The target is an RNase H type-1 domain-containing protein, possibly represented here by just one domain. Its site is a largely helical surface bordered by loops.

Target sequence: MRPDEFLRALTQLPPPLHDRVLILRPYTRTTGCDACRSIGDAVHLALTAAHYDELASAGKLLDTAERRAAEHTEHAPRRPEQQRGRDRVLRWAQASGPLVAATDASWKGRAGGIGYVVSDGHYGLLGRGTGRLDPTGRSRVLVDELRAVDYLLTAFDEVPAGLTVLLDSLTAVRYLHRWQAGEADAMPAGYSLRQRRWSDKPTLIRLAEQVAHCPDLTFEHVKGHSGHALNEAADGLSHMARRRREESFDLRPRAHALVDAFLRDWHTNVTL

Starting minibinder: MFRVIPLPGGLVLRLAYPPDAARSPPAEASVALQDPDGDMTIFRGLVRQDDDAWIIEDRDGRRRRYPIA

This is the structural model for those sequences.
């Protein structure tokens, strides 16, 4: 399948199937391995089924591909979080001590982006358009600041002990603290509590429940645009994600270089 | 074109034809055969239907017969 055909087929998928296909995409490019080819063939056939509105068949074919991928670890692709705009600057993986992270969000018009960075080299960036259930006005930005925290926390199988998360939104920090204090039903004005079509819970409901069970998480305010290395990295990632409208624009080398440079500054200035 | 064909014994045959393969049987298609346990066999083959079965020949020349009734 040509790259432009793959991208077109991908945009026609429901959101739950979209990420599943992205995670499995490397298998569609692998040659010389029968197991990888088998997985890739199931993915291609799922895309064909979806093109003809056979979404149930697409789901079943992806179930098969995922089961076979789980059994074929020899050529496992990048981890699922790397497939969702997440990656790691590996030279910081040996950093010791409590982890510090920063999150940020960016909006312009109808386009948004969220980003995070962790002191051990993990980072993520994810673009987001305006949804029907998104609030308008000031609450839009606040909700996305909080979505950036959820995006960070879902990168962990288990939230690290002693993690500090830096935000440049004082209002977002106040909501996170309220949730830790047991006010997990407090939500930004205009945030819809309706069940999402492709998810069991609204993102901020899930985040509030998680944060309520993590009293060891520290959320701190930092002044935005003030030279704080981690905040500037998260801000840069959120802006890159906001501008990402086409897959032909590959952000990975730029995101990697940006994160590496700011982490170098961070570790030089914090640790001696 | 994409076809979903339930078969006896809890089998499901799925056929994906390329745009130029629908002229006349036998037609080349991508095939997914799902067994009752949910396991799938995925391959390419030449597909035709006679009165009582689907007949699919794979690239190795092996014929597979799936009765309709």
């Amino acid at each position: 399948m040509r790259p432009d055909e793959f991208l077109r087929a991908l945009t026609q998928l429901p959101p739950p199937l979209h990420d599943r296909v992205l995670i499995l995409r490397p298998y569609t490019r692998t040659t010389g391995c029968d197991a990888c080819r088998s997985i890739g063939d199931a993915v291609h056939l799922a895309l064909t089924a979806a093109h003809y509105d056979e979404l149930a068949s697409a789901g079943k074919l992806l179930d098969t591909a995922e089961r076979r991928a789980a059994e074929h670890t020899e050529h496992a692709p990048r981890r699922p979080e790397q497939q969702r705009g997440r990656d790691r600057v590996l030279r910081w993986a040996q950093a010791s001590g409590p982890l510090v992270a920063a999150t940020d969000a960016s909006w312009k018009g109808r386009a948004g982006g969220i980003g995070y960075v962790v002191s051990d080299g993990h980072y993520g960036l994810l673009g987001r358009g305006t949804g029907r259930l998104d609030p308008t006005g000031r609450s839009r930005v606040l909700v996305d600041e909080l979505r950036a925290v959820d995006y960070l926390l879902t990168a962990f199988d288990e939230v690290p002990a002693g993690l500090t998360v830096l935000l440049d939104s004082l209002t977002a920090v106040r909501y996170l603290h309220r949730w830790q204090a047991g006010e997990a039903d407090a939500m930004p004005a205009g945030y819809s509590l309706r069940q999402r079509r492709w998810s069991d819970k609204p993102t901020l409901i899930r985040l509030a429940e998680q944060v309520a069970h993590c009293p060891d998480l520290t959320f701190e305010h930092v002044k935005g645009h003030s030279g704080h290395a981690l905040n500037e990295a998260a801000d840069g990632l959120s802006h890159m994600a906001r501008r990402r409208r086409e897959e032909s624009f590959d952000l990975r080398p730029r995101a990697h270089a940006l994160v590496d440079a700011f982490l170098r500054d961070w570790h030089t200035n914090v640790t001696l | 074109m994409f076809r979903v064909i339930p078969l006896p014994g809890g089998l499901v045959l799925r056929l994906a034809y390329p745009p130029d393969a629908a002229r006349s049987p036998p037609a080349e298609a991508s095939v997914a055969l799902q067994d009752p346990d949910g396991d799938m066999t995925i391959f390419r083959g030449l597909v035709r239907q006679d009165d009582d079965a689907w007949i699919i020949e794979d690239r190795d020349g092996r014929r597979r017969r799936y009765p309709i009734a």

Every structure and outcome here comes from computational prediction, and none from measurement. At the start, the binder's F2 lies against target L45, T48, A49, Y52, E54 and S57, and its M40 against target K60, L61 and T64. Each variant is made from the best design so far, the parent, and compared with it.

## Variant 1

Q: Does F2D/A16E help or harm predicted binding?

A: It harms it greatly, and no reliable pose emerges. In the binder's first two strands, F2 covered a largely nonpolar patch and A16 touched target T48. Burying acids there is probably costly, though either swap could be responsible.

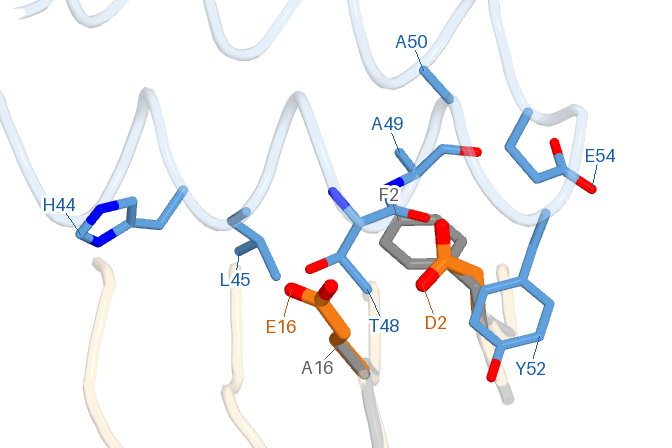
F2D/A16E overlaid on the parent's pose near target L45, T48 and Y52, with old side chains gray, new ones orange and target residues blue. Dashes in these pictures mark polar contacts in a single prediction; a bond that most other predictions lack is treated as absent in the text.

## Variant 2

Q: Is the binder predicted to bind worse after R14Y/S30V?

A: No, better. Y14 rests against target S57, replacing arginine's hydrogen bond. On the third strand, S30 only grazed target L45, whereas V30 packs against L45 and D41, plausibly filling a gap. Binder I42 and R44 also reach target D41. The swaps share the credit, and this becomes the parent.

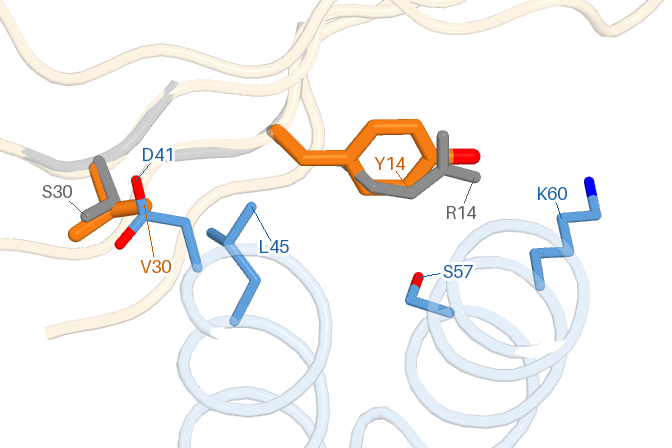
R14Y/S30V near target D41, L45 and S57, with the old binder overlaid on the new pose.

## Variant 3

Q: V31F/L46P: good idea or bad idea for binding?

A: Bad idea; predicted binding drops. Binder position 31 only brushes target L45 with either residue. Position 46 loses its packing on target L90, and proline may also disturb the fourth strand.

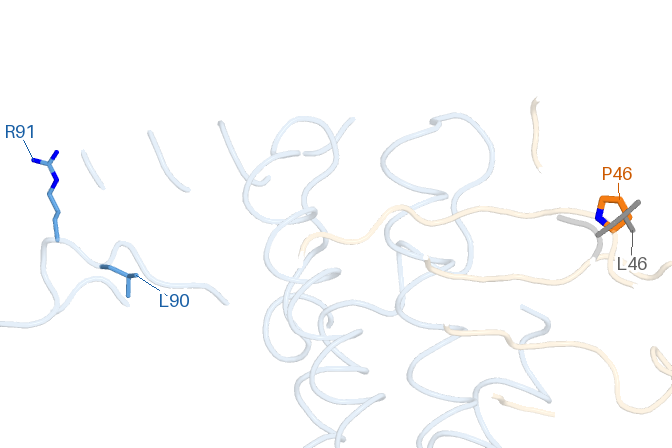
L46P beside target L90 and R91.

## Variant 4

Q: Does Y14N/R59M gain or lose predicted affinity?

A: It loses a great deal, leaving no dependable pose. Asparagine removes the ring against target S57. Methionine cannot keep the salt bridge from the binder's loop residue R59 to target D87, though it removes a like charge near target R37. Either loss may matter.

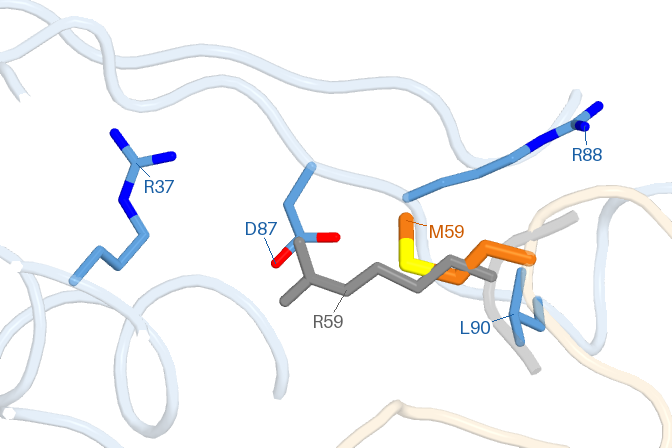
R59M among target R37, D87, R88 and L90.

## Variant 5

Q: Does R44A help or harm modelled binding?

A: It harms it. On the binder's fourth strand, R44 packed against target D41 and formed a salt bridge with it. Alanine hardly reaches D41, so this lone swap suggests the long, positive side chain matters.

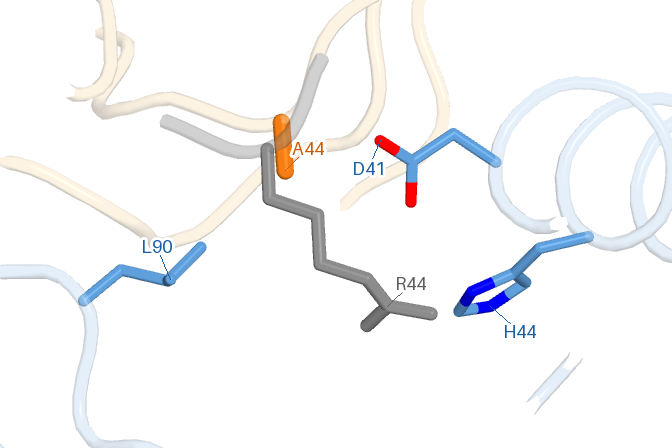
R44A near target D41, H44 and L90.

## Variant 6

Q: Is predicted binding worse after M40H/G45W?

A: Yes, far worse, with no trustworthy pose. Both positions lie on the fourth strand. Histidine may fit target K60, L61 and T64 less well than flexible methionine, and tryptophan may crowd the spot where glycine skimmed target L90.

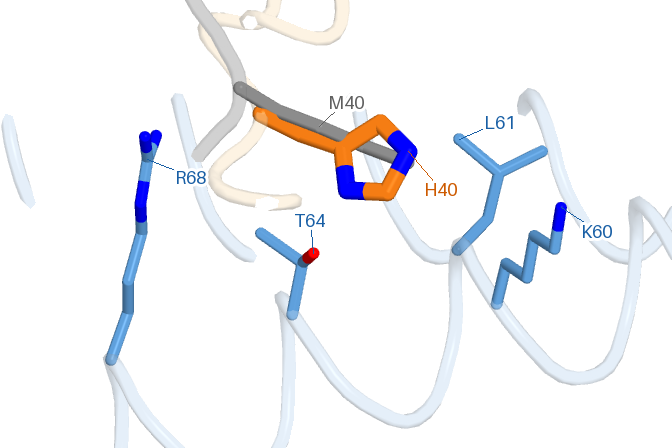
M40H overlaid on the parent's pose near target K60, L61, T64 and R68.

## Variant 7

Q: Is F2A/E57D a good idea for binding?

A: No; predicted binding falls. Alanine gives up the contacts of F2's ring, and the shorter acid on the fifth strand loses its hydrogen bond to target Q94. The binder shifts, bringing its R3 and V4 onto target Y52, apparently without making up the loss.

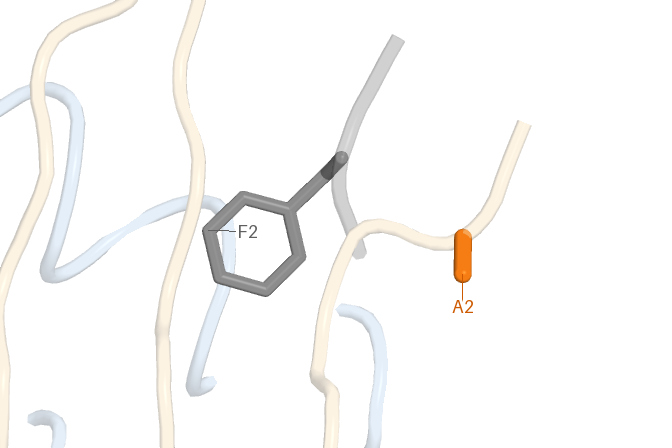
F2A, with the old binder overlaid on the new pose and no target residue close enough to draw.

## Variant 8

Q: Does D20R/R44A gain or lose affinity?

A: It loses predicted affinity. The binder's loop position 20 makes no lasting contact with either residue. R44A again removes the salt bridge to target D41, and since it hurts alone, it is the likely cause.

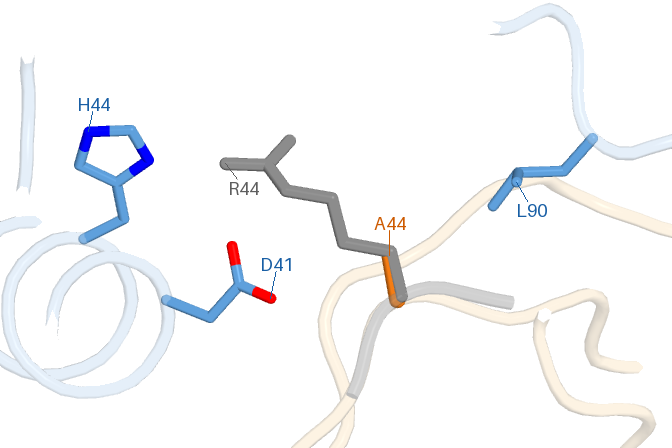
R44A beside target D41, H44 and L90.

## Variant 9

Q: Does F2L/P18D help or harm?

A: It severely harms predicted binding, and no convincing pose remains. Leucine is nonpolar but may not span target T48, Y52 and L61 as the ring did. Binder P18 had no stable contact, yet replacing it could loosen its loop, so the cause stays open.

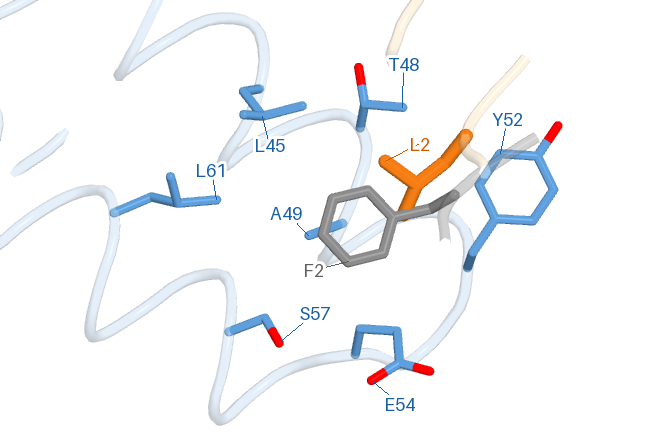
F2L among target L45, T48, Y52 and L61.

## Variant 10

Q: Does the binder do worse after R44H/L46H?

A: Yes, it is predicted to bind worse, and its pose moves. The new histidine at 44 hydrogen-bonds to target D41 but, being mostly neutral, probably substitutes poorly for a salt bridge. The histidine at 46 loses leucine's contact with target L90.

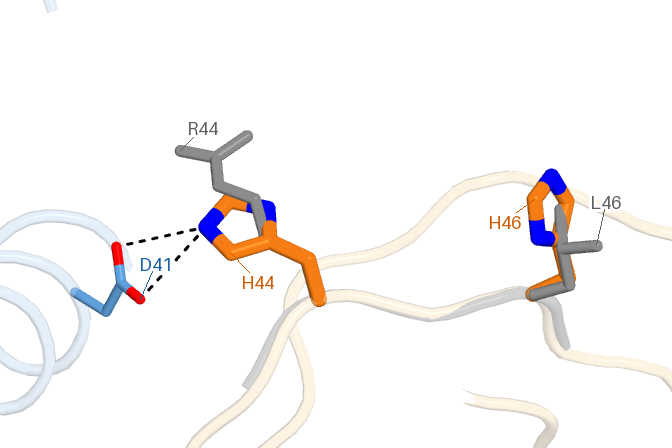
R44H/L46H with target D41, the old binder overlaid on the new pose.

## Variant 11

Q: F2T/E57Q: good idea or bad?

A: Bad; predicted binding drops sharply, with no reliable pose. Threonine is small and polar for the patch F2 covered, while glutamine could in principle keep the hydrogen bond to target Q94. Suspicion falls on position 2, without proof.

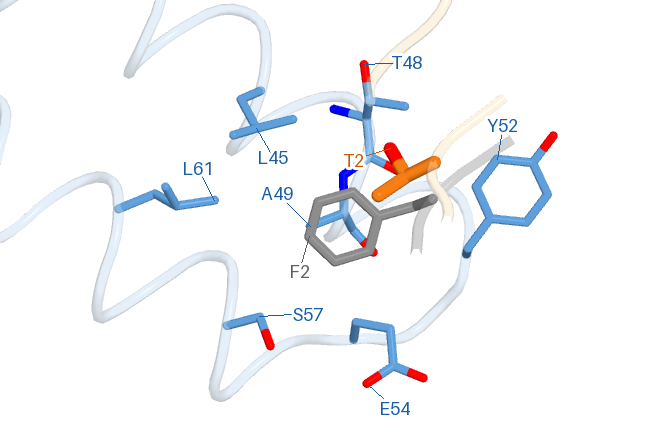
F2T among target L45, T48, Y52 and L61.

## Variant 12

Q: Does E28R gain or lose affinity?

A: It gains predicted affinity and becomes the parent. On the binder's third strand, E28 hydrogen-bonded to target H256 and the backbone of L90. R28 instead lies by target W198 and D200. Positive charge may suit that acidic neighbor, but contacts this light do not fully explain the gain.

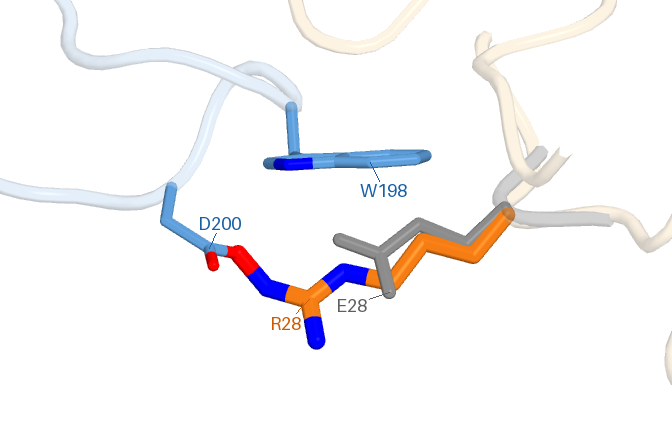
E28R near target W198 and D200, with the old binder overlaid on the new pose.

## Variant 13

Q: Does A16G/D39R help or harm?

A: It helps predicted binding and is carried forward. Glycine loosens the contact with target T48, and R39 loses aspartate's faint touch on target R67 and R68. Gains appear elsewhere: binder F2 settles on target L45, binder D20 on target K201, and binder R28 on target W198. The effect may be indirect, and neither swap is tested alone.

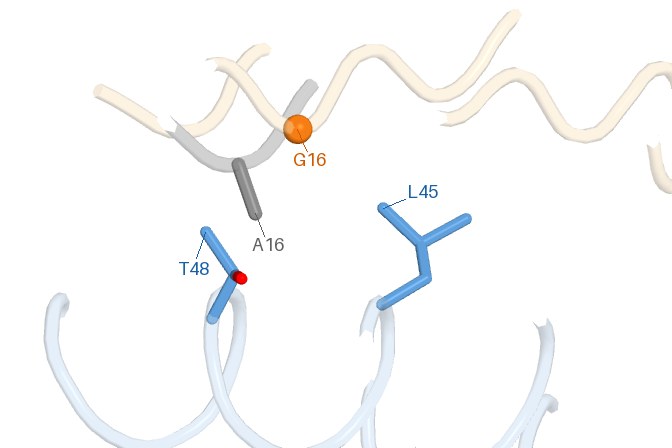
A16G beside target L45 and T48.

## Variant 14

Q: Is binding expected to be worse after M1Q/G16D?

A: Yes, much worse. The binder's first residue loses its backbone hydrogen bond to target Y52. D16 hydrogen-bonds to target H44 and T48, but binder F2 leaves target L45 and binder D20 leaves target K201. The new bonds may not repay the cost of burying an acid.

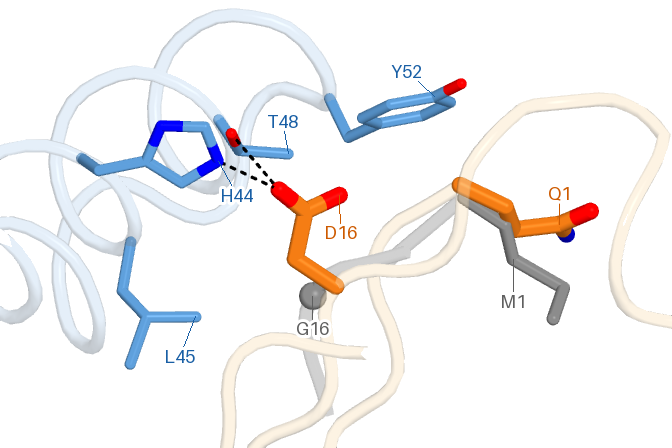
M1Q/G16D near target H44, L45, T48 and Y52.

## Variant 15

Q: Is R59H a good idea or a bad one?

A: A bad one; computed binding drops. In this parent, binder R59 rests on target W198, and histidine does too, so the contacts leave the loss unexplained. Arginine's cation may suit the aromatic ring better.

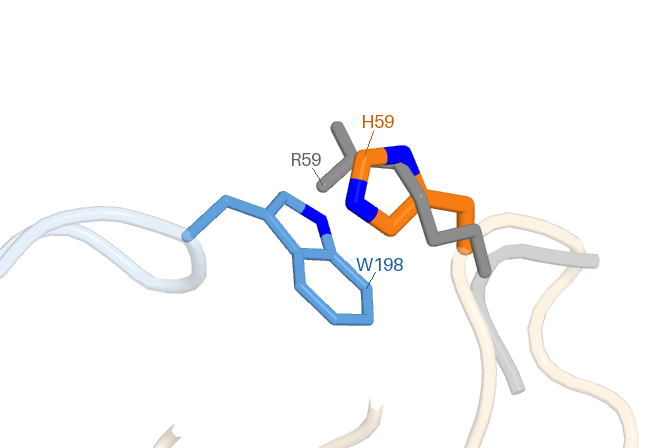
R59H against target W198.

## Variant 16

Q: Does P26A gain or lose affinity?

A: It loses predicted affinity. Neither residue holds a contact from this binder loop position, yet binder D20 leaves target K201. Proline may steady the loop that presents D20.

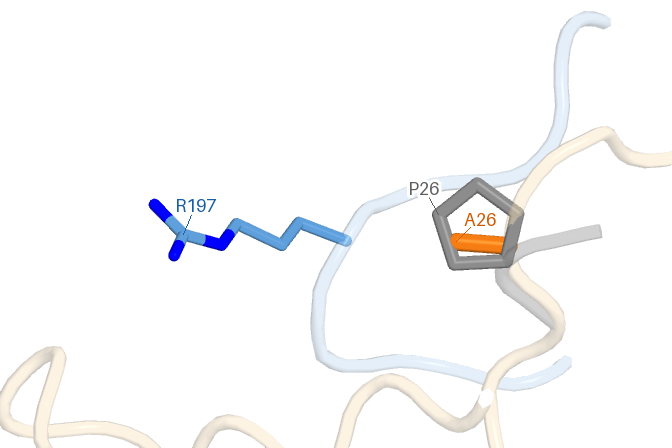
P26A near target R197.

## Variant 17

Q: Does D20A/Q34N help or harm?

A: It harms predicted binding. Alanine drops the contact with target K201, while third-strand position 34 only grazes target K60 either way. Binder P18 and R28 newly touch target D200 and S199, respectively. Losing the acid beside a lysine is the likelier cause, though it is not isolated.

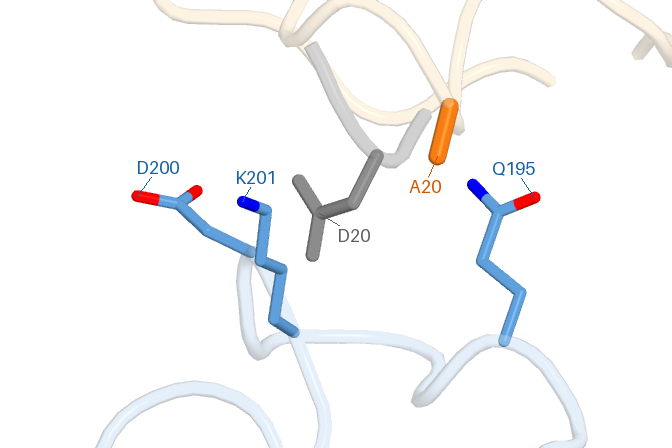
D20A near target Q195, D200 and K201.

## What the target wants

The best design is variant 13, carrying R14Y/A16G/E28R/S30V/D39R. It is predicted to bind far better than the start, with a confidently modelled interface.

Final sequence: MFRVIPLPGGLVLYLGYPPDAARSPPARAVVALQDPDGRMTIFRGLVRQDDDAWIIEDRDGRRRRYPIA

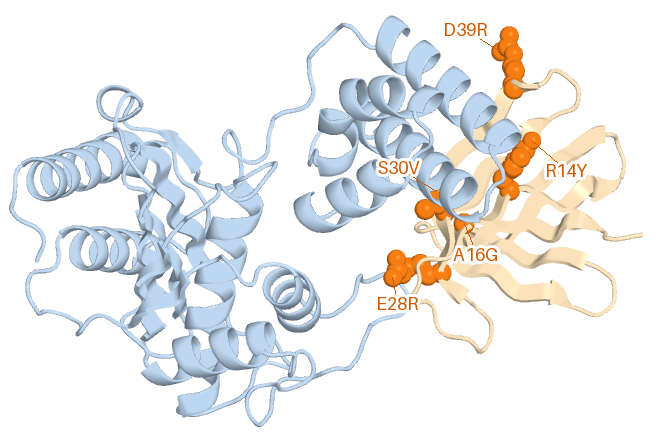
The final complex, with the target pale blue, the binder pale orange and side chains changed from the start as orange spheres.

On the helical face, the predictions favor an aromatic ring at binder position 2, over target L45, T48, A49 and Y52, and a long, positive R44 paired with target D41. The binder's Y14, V30, M40 and I42 add packing, and its M1 backbone bonds to target Y52.

At the target's loop, they favor arginine at binder positions 28 and 59. Both lie against target W198, and R28 forms a salt bridge with target D200 in the final model. Binder L46 packs on target R197 and W198, while the binder's acidic E57 and D20 meet target R197 and K201, respectively. Binder P26 seems to help indirectly.

The predictions disfavor shortening R44 or replacing R59 or P26. On evidence from paired swaps only, they also argue against replacing F2, putting an acid at position 16, or putting proline or histidine at position 46.